Nanobody replacements at the surface of a NUDIX protein

We begin with a nanobody of 119 residues, modelled against a NUDIX domain-containing protein from Bacillaceae. It sits with its CDR2 against a target helix and its CDR3 along neighbouring loops.

The target sequence: MKLTKNNGREFLNFISISEEEIVDYLPLAGSFAVIKCEGKYLMCYNIWRKQWELPAGRREGDETPKECAIRELFEETGQIVSDLDFKGLLKFQKTISGEVGYNPVYFTEMVRLQPHT

The starting nanobody: QVQLQESGGGLVQAGGSLRLSCAASGITLSNYVVAWYRQTPGKQRERIAIIIISSSKYYVDSVKGRFTISRDDAKNTMYLQMNSLIPEDTAVYYCNLISSPTSNQGDFWGRGTQVTVSS

Predicted starting complex, target first:
Amino acid sequence: MKLTKNNGREFLNFISISEEEIVDYLPLAGSFAVIKCEGKYLMCYNIWRKQWELPAGRREGDETPKECAIRELFEETGQIVSDLDFKGLLKFQKTISGEVGYNPVYFTEMVRLQPHT
Amino acid sequence: QVQLQESGGGLVQAGGSLRLSCAASGITLSNYVVAWYRQTPGKQRERIAIIIISSSKYYVDSVKGRFTISRDDAKNTMYLQMNSLIPEDTAVYYCNLISSPTSNQGDFWGRGTQVTVSS
């Protein structure tokens, strides 16, 4: 399935690896925070791309991919977690440049969503 | 037996400053996301500042640039530095340890400390 043209990236495959193996995959793009609650997945609306997306964004400063996922989840949805489970990498190719990249994917299941501020 | 004890509240003139402290016992502060809330009579408790696990700090617009949340894990204490106070900051202030949403355990709350800003 192709990603939308707004993204400029084509999904290639998902790579199941241990979190320690992330260092073997470059370049790393932003981290995804996949949240399941009551059988549904938490989405956020991207006003620039005009679509619903999983919470995600690029690393800032010296943060780890996990810390990035936790921060982006809070910034985009208001959801607060102390940890997330690493699930693997989304491998993609930029449609114009042909550059390959990898998105770390983190997951947890919540019993309840916290109120958004 | 978890206890959160706020201190540093009181009466202050507009334009003044206060530093609130929240000492934790029976619990290790570094294991939690920490926040400050405030409540005025007749209104719901509002989260005004938070430190998330990546150590990023977030504030509601009404206090941004004037208030600073911090934590000292060695002292098991969190703080709220409140500068340029205005009468609208008058409220009871509560420290809060936010429980993981993956469990049924409720949040931990302090008993509150009154801050009153006179014009």

On the helix, binder I52 and Y58 rest against target F74, and Y58 hydrogen-bonds to target E75. Nearby, binder V33, I50 and I98 gather around target I80, while binder P101 and S103 reach target V111 and R112. Every structure and outcome we discuss is computed, and none is measured. Replacements are always in the binder, and the residues they touch belong to the target.

1. Our first mutant is I52L+Y58V, in CDR2, where I52 touches R71 and F74, and Y58 touches F74 and E75. Predicted affinity decreases relative to the start. The mutant cannot be placed reliably, but valine lacks tyrosine's ring and hydroxyl, a plausible cost.

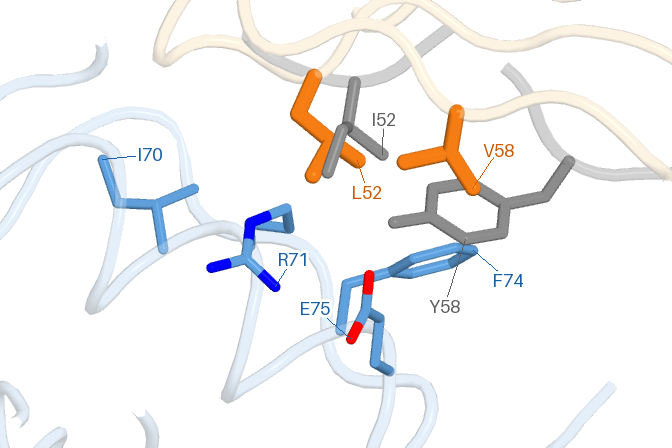
I52L+Y58V is shown with old side chains in gray, new ones in orange, and target I70, R71, F74 and E75 in blue. Here and below, any dashes link polar atoms that lie close in one sampled model; a bond that most other predictions lack is treated as absent in the text.

2. Take S54E+Y58S. In CDR2, S54 lies against E67, while Y58 covers F74 and bonds to E75. The pair is expected to hurt. No dependable pose emerges; perhaps glutamate repels E67, or serine leaves F74 exposed.

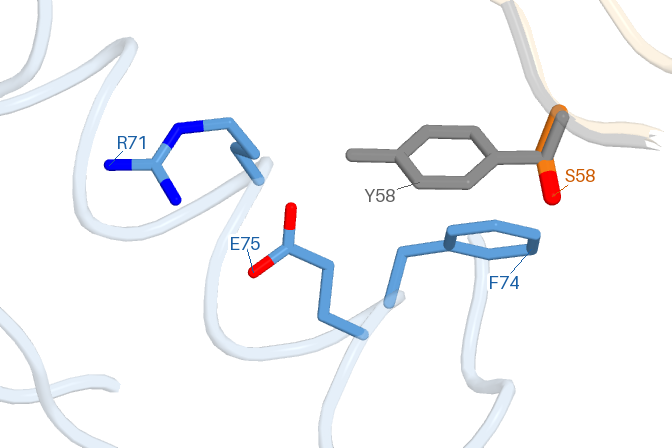
Y58S is overlaid on the earlier pose beside target R71, F74 and E75.

3. S54D+S103R changes that serine beside E67, plus a CDR3 serine with a backbone hydrogen bond to R112. Predicted affinity falls. The geometry is uncertain, though each replacement could bring like charges together: aspartate near E67, arginine near R112.

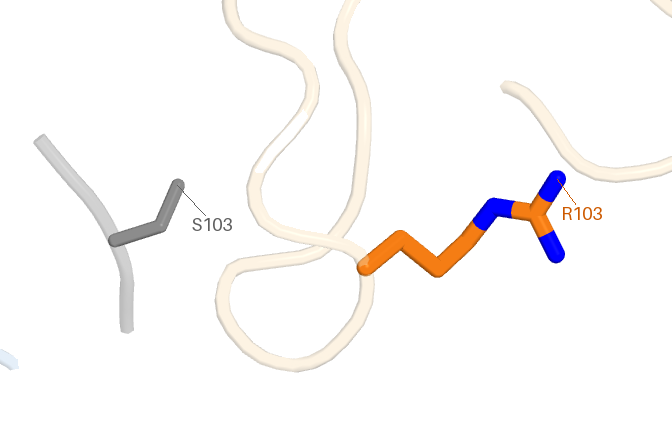
S103R is overlaid on the earlier pose, with no target residue near enough to draw.

4. S100R+P101I lies within CDR3. S100 grazes R112, while P101 contacts V81 and M110 and bonds backbone to backbone with V111. This is expected to hurt, so the start remains the current lead. Without a trustworthy pose, we can only suspect excess bulk or repulsion from R112.

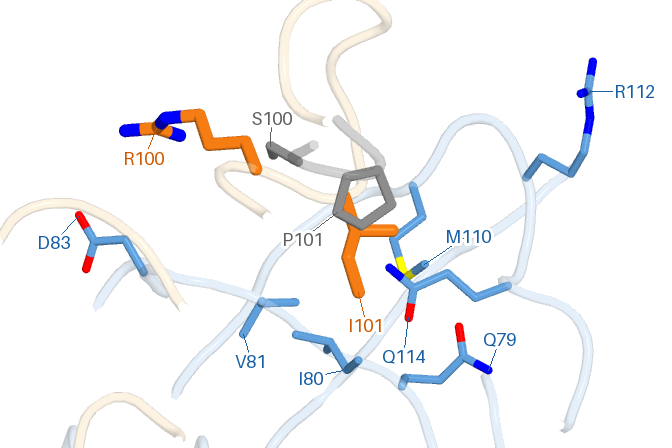
S100R+P101I appears among target V81, M110, R112 and their neighbours.

5. In I53V+T102N, the CDR2 isoleucine rests on S82, and the CDR3 threonine only brushes T108, E109 and V111. Predicted affinity increases, and this becomes the current lead. V53 now meets E67 and I70, N102 bonds to the E109 backbone, and binder S100 gains a backbone bond to S82, although P101 loses its bond to V111. Better seating and asparagine's longer polar reach may both contribute.

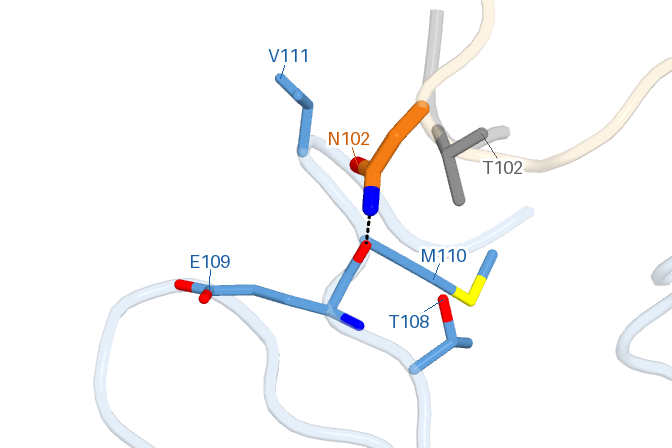
T102N is shown beside target T108, E109, M110 and V111.

6. Now consider I98Q+N102S, in CDR3, where I98 leans on I80 and N102 bonds to E109. Predicted affinity drops sharply. We have no reliable placement, but glutamine probably suits the hydrophobic I80 patch poorly, and serine may be too short to keep the bond.

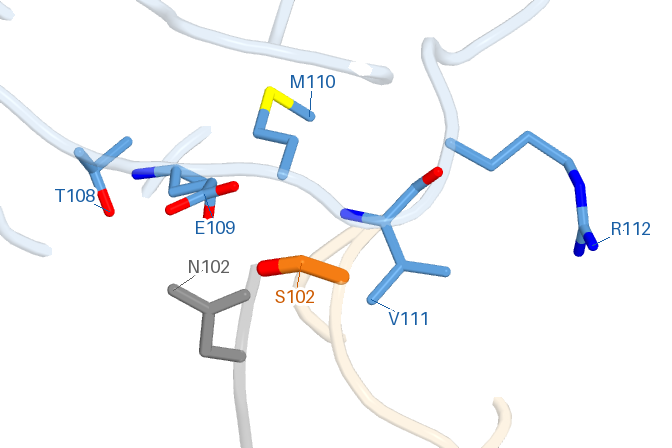
N102S is overlaid on the earlier pose, along target T108 through R112.

7. S100A+P101A replaces the CDR3 serine with a backbone bond to S82 and the proline against V81 and M110. The change is expected to help, and both alanines join the current lead. A100 contacts V81, A101 contacts T108 and binder N104 reaches V111, while N102 gives up its E109 bond. Small side chains may let the loop settle differently.

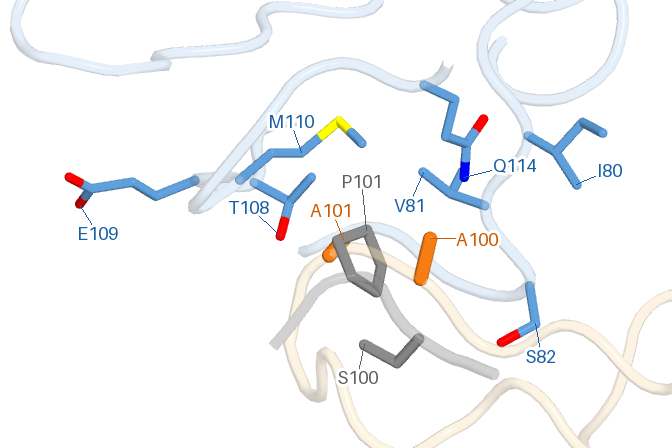
S100A+P101A is shown with target residues including V81, S82, T108 and M110.

8. N31T+Y32F takes us to CDR1, where N31 has a backbone hydrogen bond to S82 and Y32 skims the same residue. Predicted affinity decreases. T31 hardly reaches S82, F32 has no lasting contact, and binder I52 shifts from I70 and I80 toward R71. Losing the S82 bond may be part of the cost.

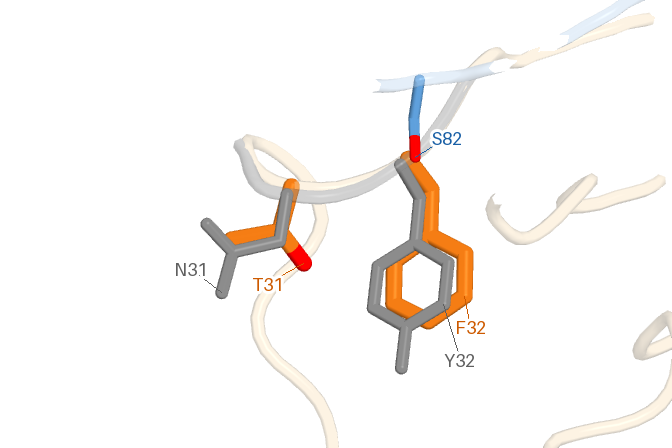
N31T+Y32F is shown next to target S82.

9. Y58T+S99Y alters the tyrosine on F74 and E75, and a CDR3 serine that hydrogen-bonds to S82. Together they are expected to hurt badly. T58 keeps F74 but loses E75, and Y99 only grazes S82. The lost hydrogen bonds are a likely cause, though this mutant cannot apportion the blame.

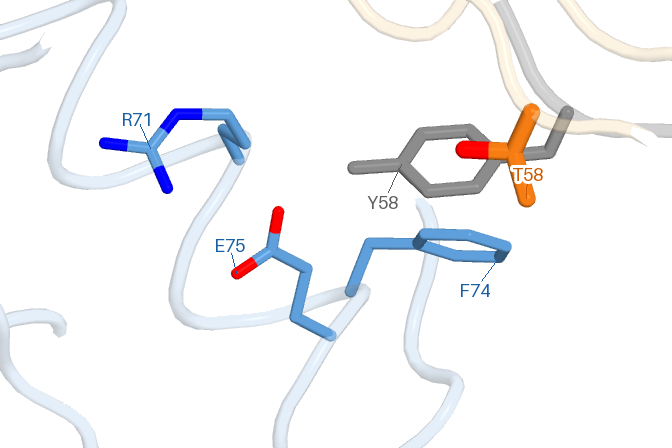
Y58T faces target R71, F74 and E75.

10. With I50F+Y58R, we change CDR2 residues that touch I80 and the F74 and E75 pair, respectively. There is a large decrease in predicted affinity, and no convincing pose. Phenylalanine may crowd I80, while arginine may replace the ring poorly so near target R71.

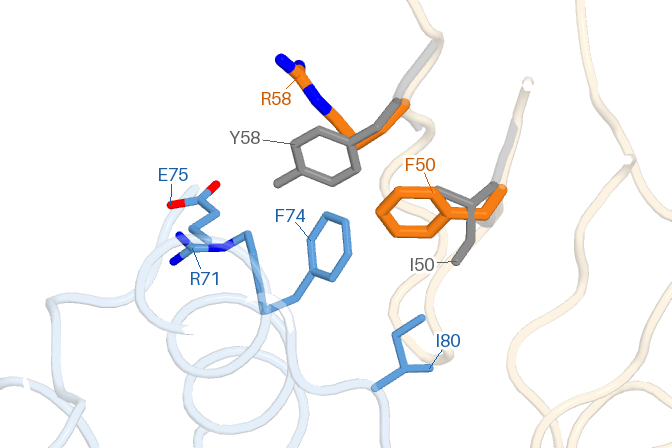
I50F+Y58R is overlaid on the earlier pose with target R71, F74, E75 and I80.

11. I52Q+V53P involves CDR2 neighbours: I52 spans I70, F74 and I80, and V53 touches E67 and I70. Predicted affinity falls steeply. The new contacts are unresolved, but glutamine would bring polarity into a greasy patch, and proline could distort the loop.

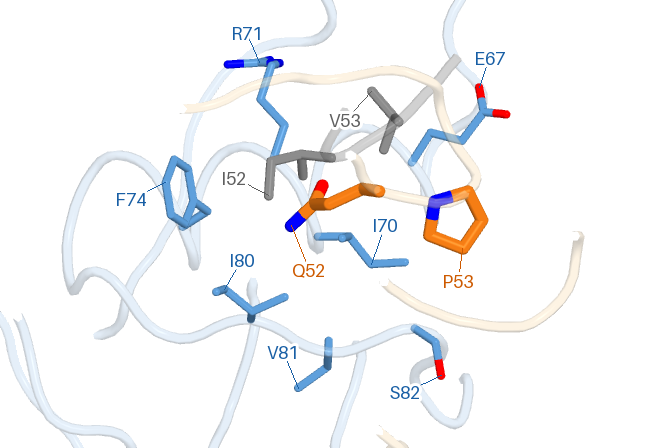
I52Q+V53P appears with target residues including E67, I70, F74 and I80.

12. Y58H+S99H puts histidine at two positions that hydrogen-bond to E75 and S82, respectively. This is expected to hurt considerably. H58 still lies against F74 and E75 but makes no hydrogen bond, and H99 trades S82 for a backbone bond to Q114. Keeping a ring on F74 seems insufficient here.

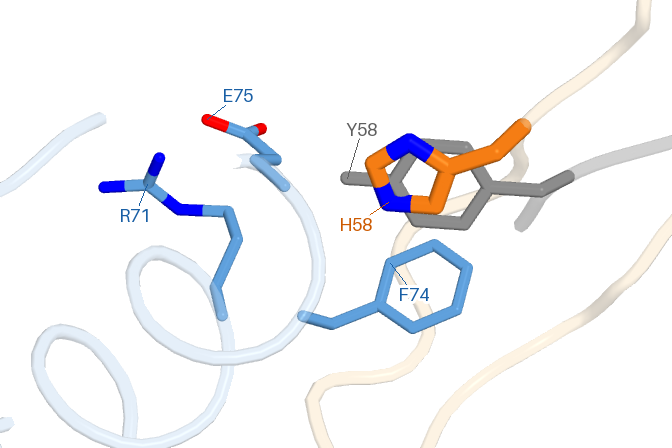
Y58H is shown against target R71, F74 and E75.

13. I52L+I98V exchanges two isoleucines that share I80, with I52 also covering I70 and F74. Predicted affinity decreases greatly. L52 touches R71 and F74, leaving I70 and I80, while V98 retains I80 and adds a backbone bond to S82. Side-chain shape, then, may matter even among hydrophobic residues.

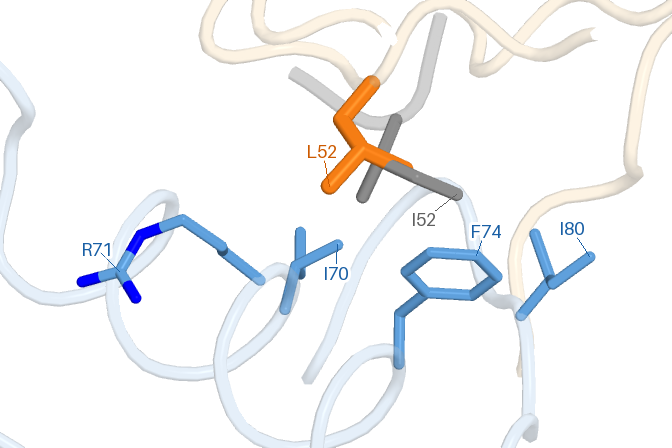
I52L sits among target I70, R71, F74 and I80.

14. Next is I50V+N102R. I50 contacts I80, and in the current lead N102 hydrogen-bonds to T108. The combination is expected to hurt severely. No pose is well supported; valine may underfill the space beside I80, or arginine may be too long for the T108 site.

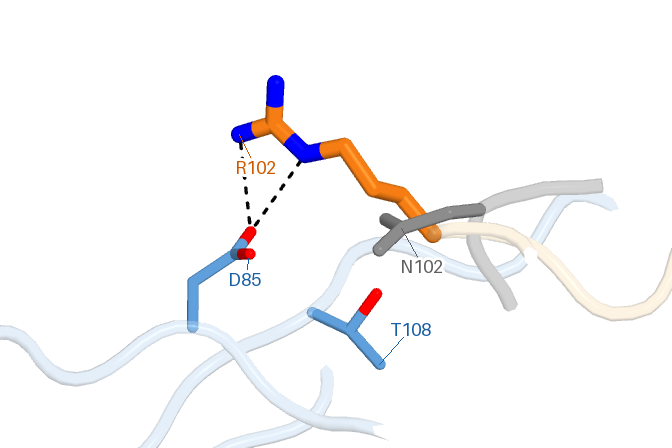
N102R is shown near target D85 and T108.

15. I52L+N102S changes the isoleucine over I70, F74 and I80, and the asparagine bonded to T108. We see a large drop in predicted affinity. Leucine again contacts only R71 and F74, and serine scarcely reaches T108 or E109. Every mutant so far with I52L has lost ground, which suggests a shape preference without isolating it.

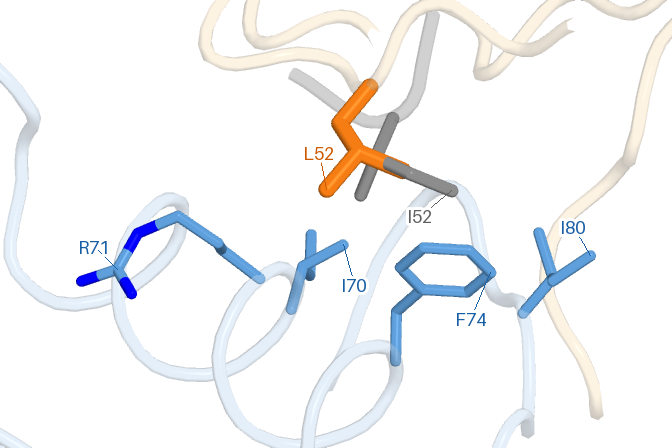
I52L in this mutant is drawn with target I70, R71, F74 and I80.

16. I52D+N102V addresses the same hydrophobic contacts and the same T108 bond. Predicted affinity is far lower. The placement is uncertain, but burying aspartate would be costly, and valine's side chain cannot hydrogen-bond.

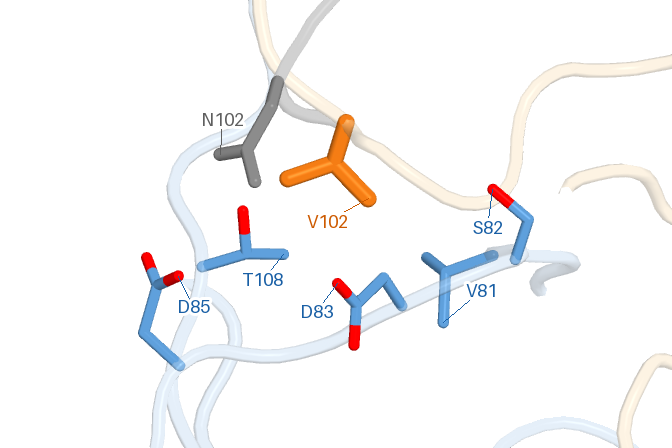
N102V is overlaid on the earlier pose near target D83, D85 and T108.

17. V53H+Y58W changes two residues on the target helix: V53 against E67 and I70, and Y58 against F74 and E75. These replacements are expected to hurt a great deal. With no credible pose to inspect, crowding by the larger rings is only a guess.

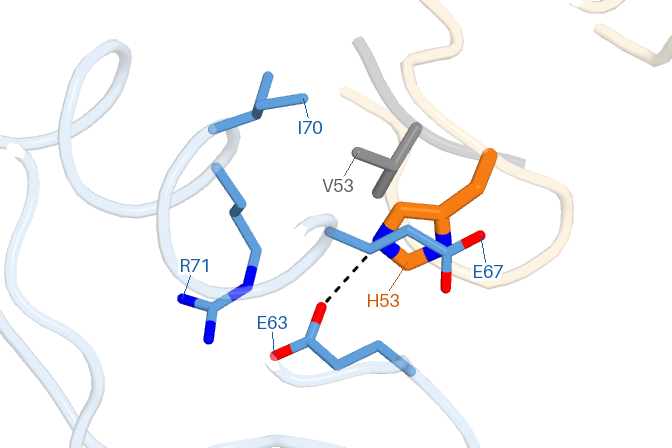
V53H appears beside target E63, E67, I70 and R71.

18. S99Y+S103L returns us to CDR3, where S99 bonds to S82 and S103 has no consistent partner. Predicted affinity increases greatly, making this the current lead. L103 lies against E109 and V111, and both it and binder N102 pair their backbones with that of E109. Binder A100 and Q105 gain bonds to the backbones of S82 and V111, respectively, while Y99 merely brushes S82. Leucine plausibly anchors the loop in a strand-like pairing, though neither replacement is tested alone.

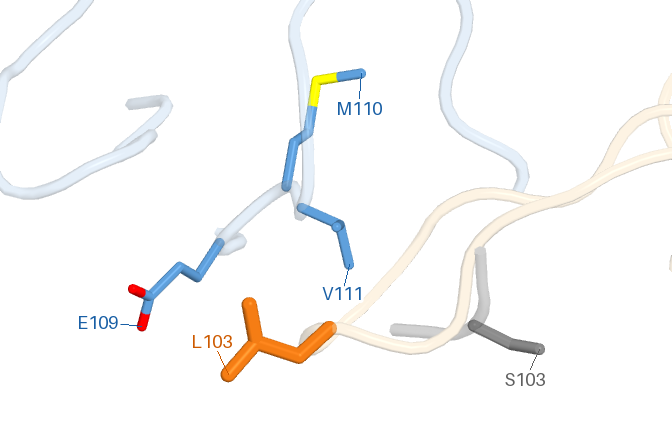
S103L is shown with target E109, M110 and V111, the old binder overlaid on the new pose.

That mutant is our best design overall. It carries I53V+S99Y+S100A+P101A+T102N+S103L, with a confidently modelled interface and predicted affinity far above that of the start.

Its sequence: QVQLQESGGGLVQAGGSLRLSCAASGITLSNYVVAWYRQTPGKQRERIAIIIVSSSKYYVDSVKGRFTISRDDAKNTMYLQMNSLIPEDTAVYYCNLIYAANLNQGDFWGRGTQVTVSS

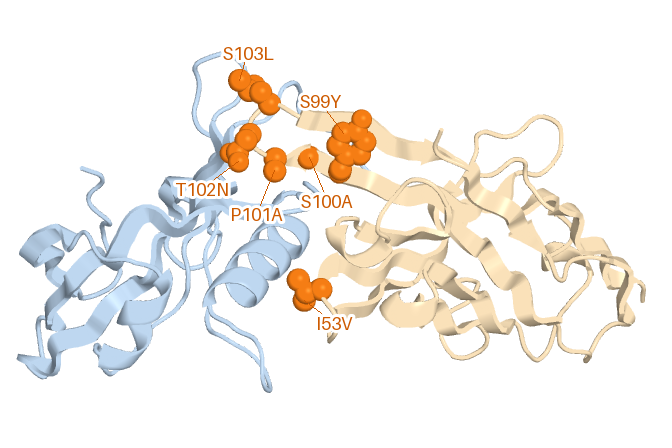
The whole complex shows the target in pale blue and the binder in pale orange, with side chains that differ from the start as orange spheres.

So what does this target want? Because the replacements come in pairs, preferences at single positions are inferences. Around target I70, F74 and I80, the predictions favor branched hydrophobic side chains: binder V33, I50, I52, V53 and I98. They favor tyrosine at binder position 58, covering F74 and bonding to E75, and every mutant that replaces it fares worse.

In CDR3, they favor small residues at 100 and 101, asparagine at 102 to bond with target D85 and T108, and leucine at 103 against target E109 and V111. That loop also pairs with the target backbone, helped by binder Q105, and in this setting the serine at 99 is dispensable.

The predictions argue against polar residues in the hydrophobic cluster, leucine at 52, extra bulk at 50 or 53, acidic residues at 54 near target E67, and arginine at 100, 102 or 103.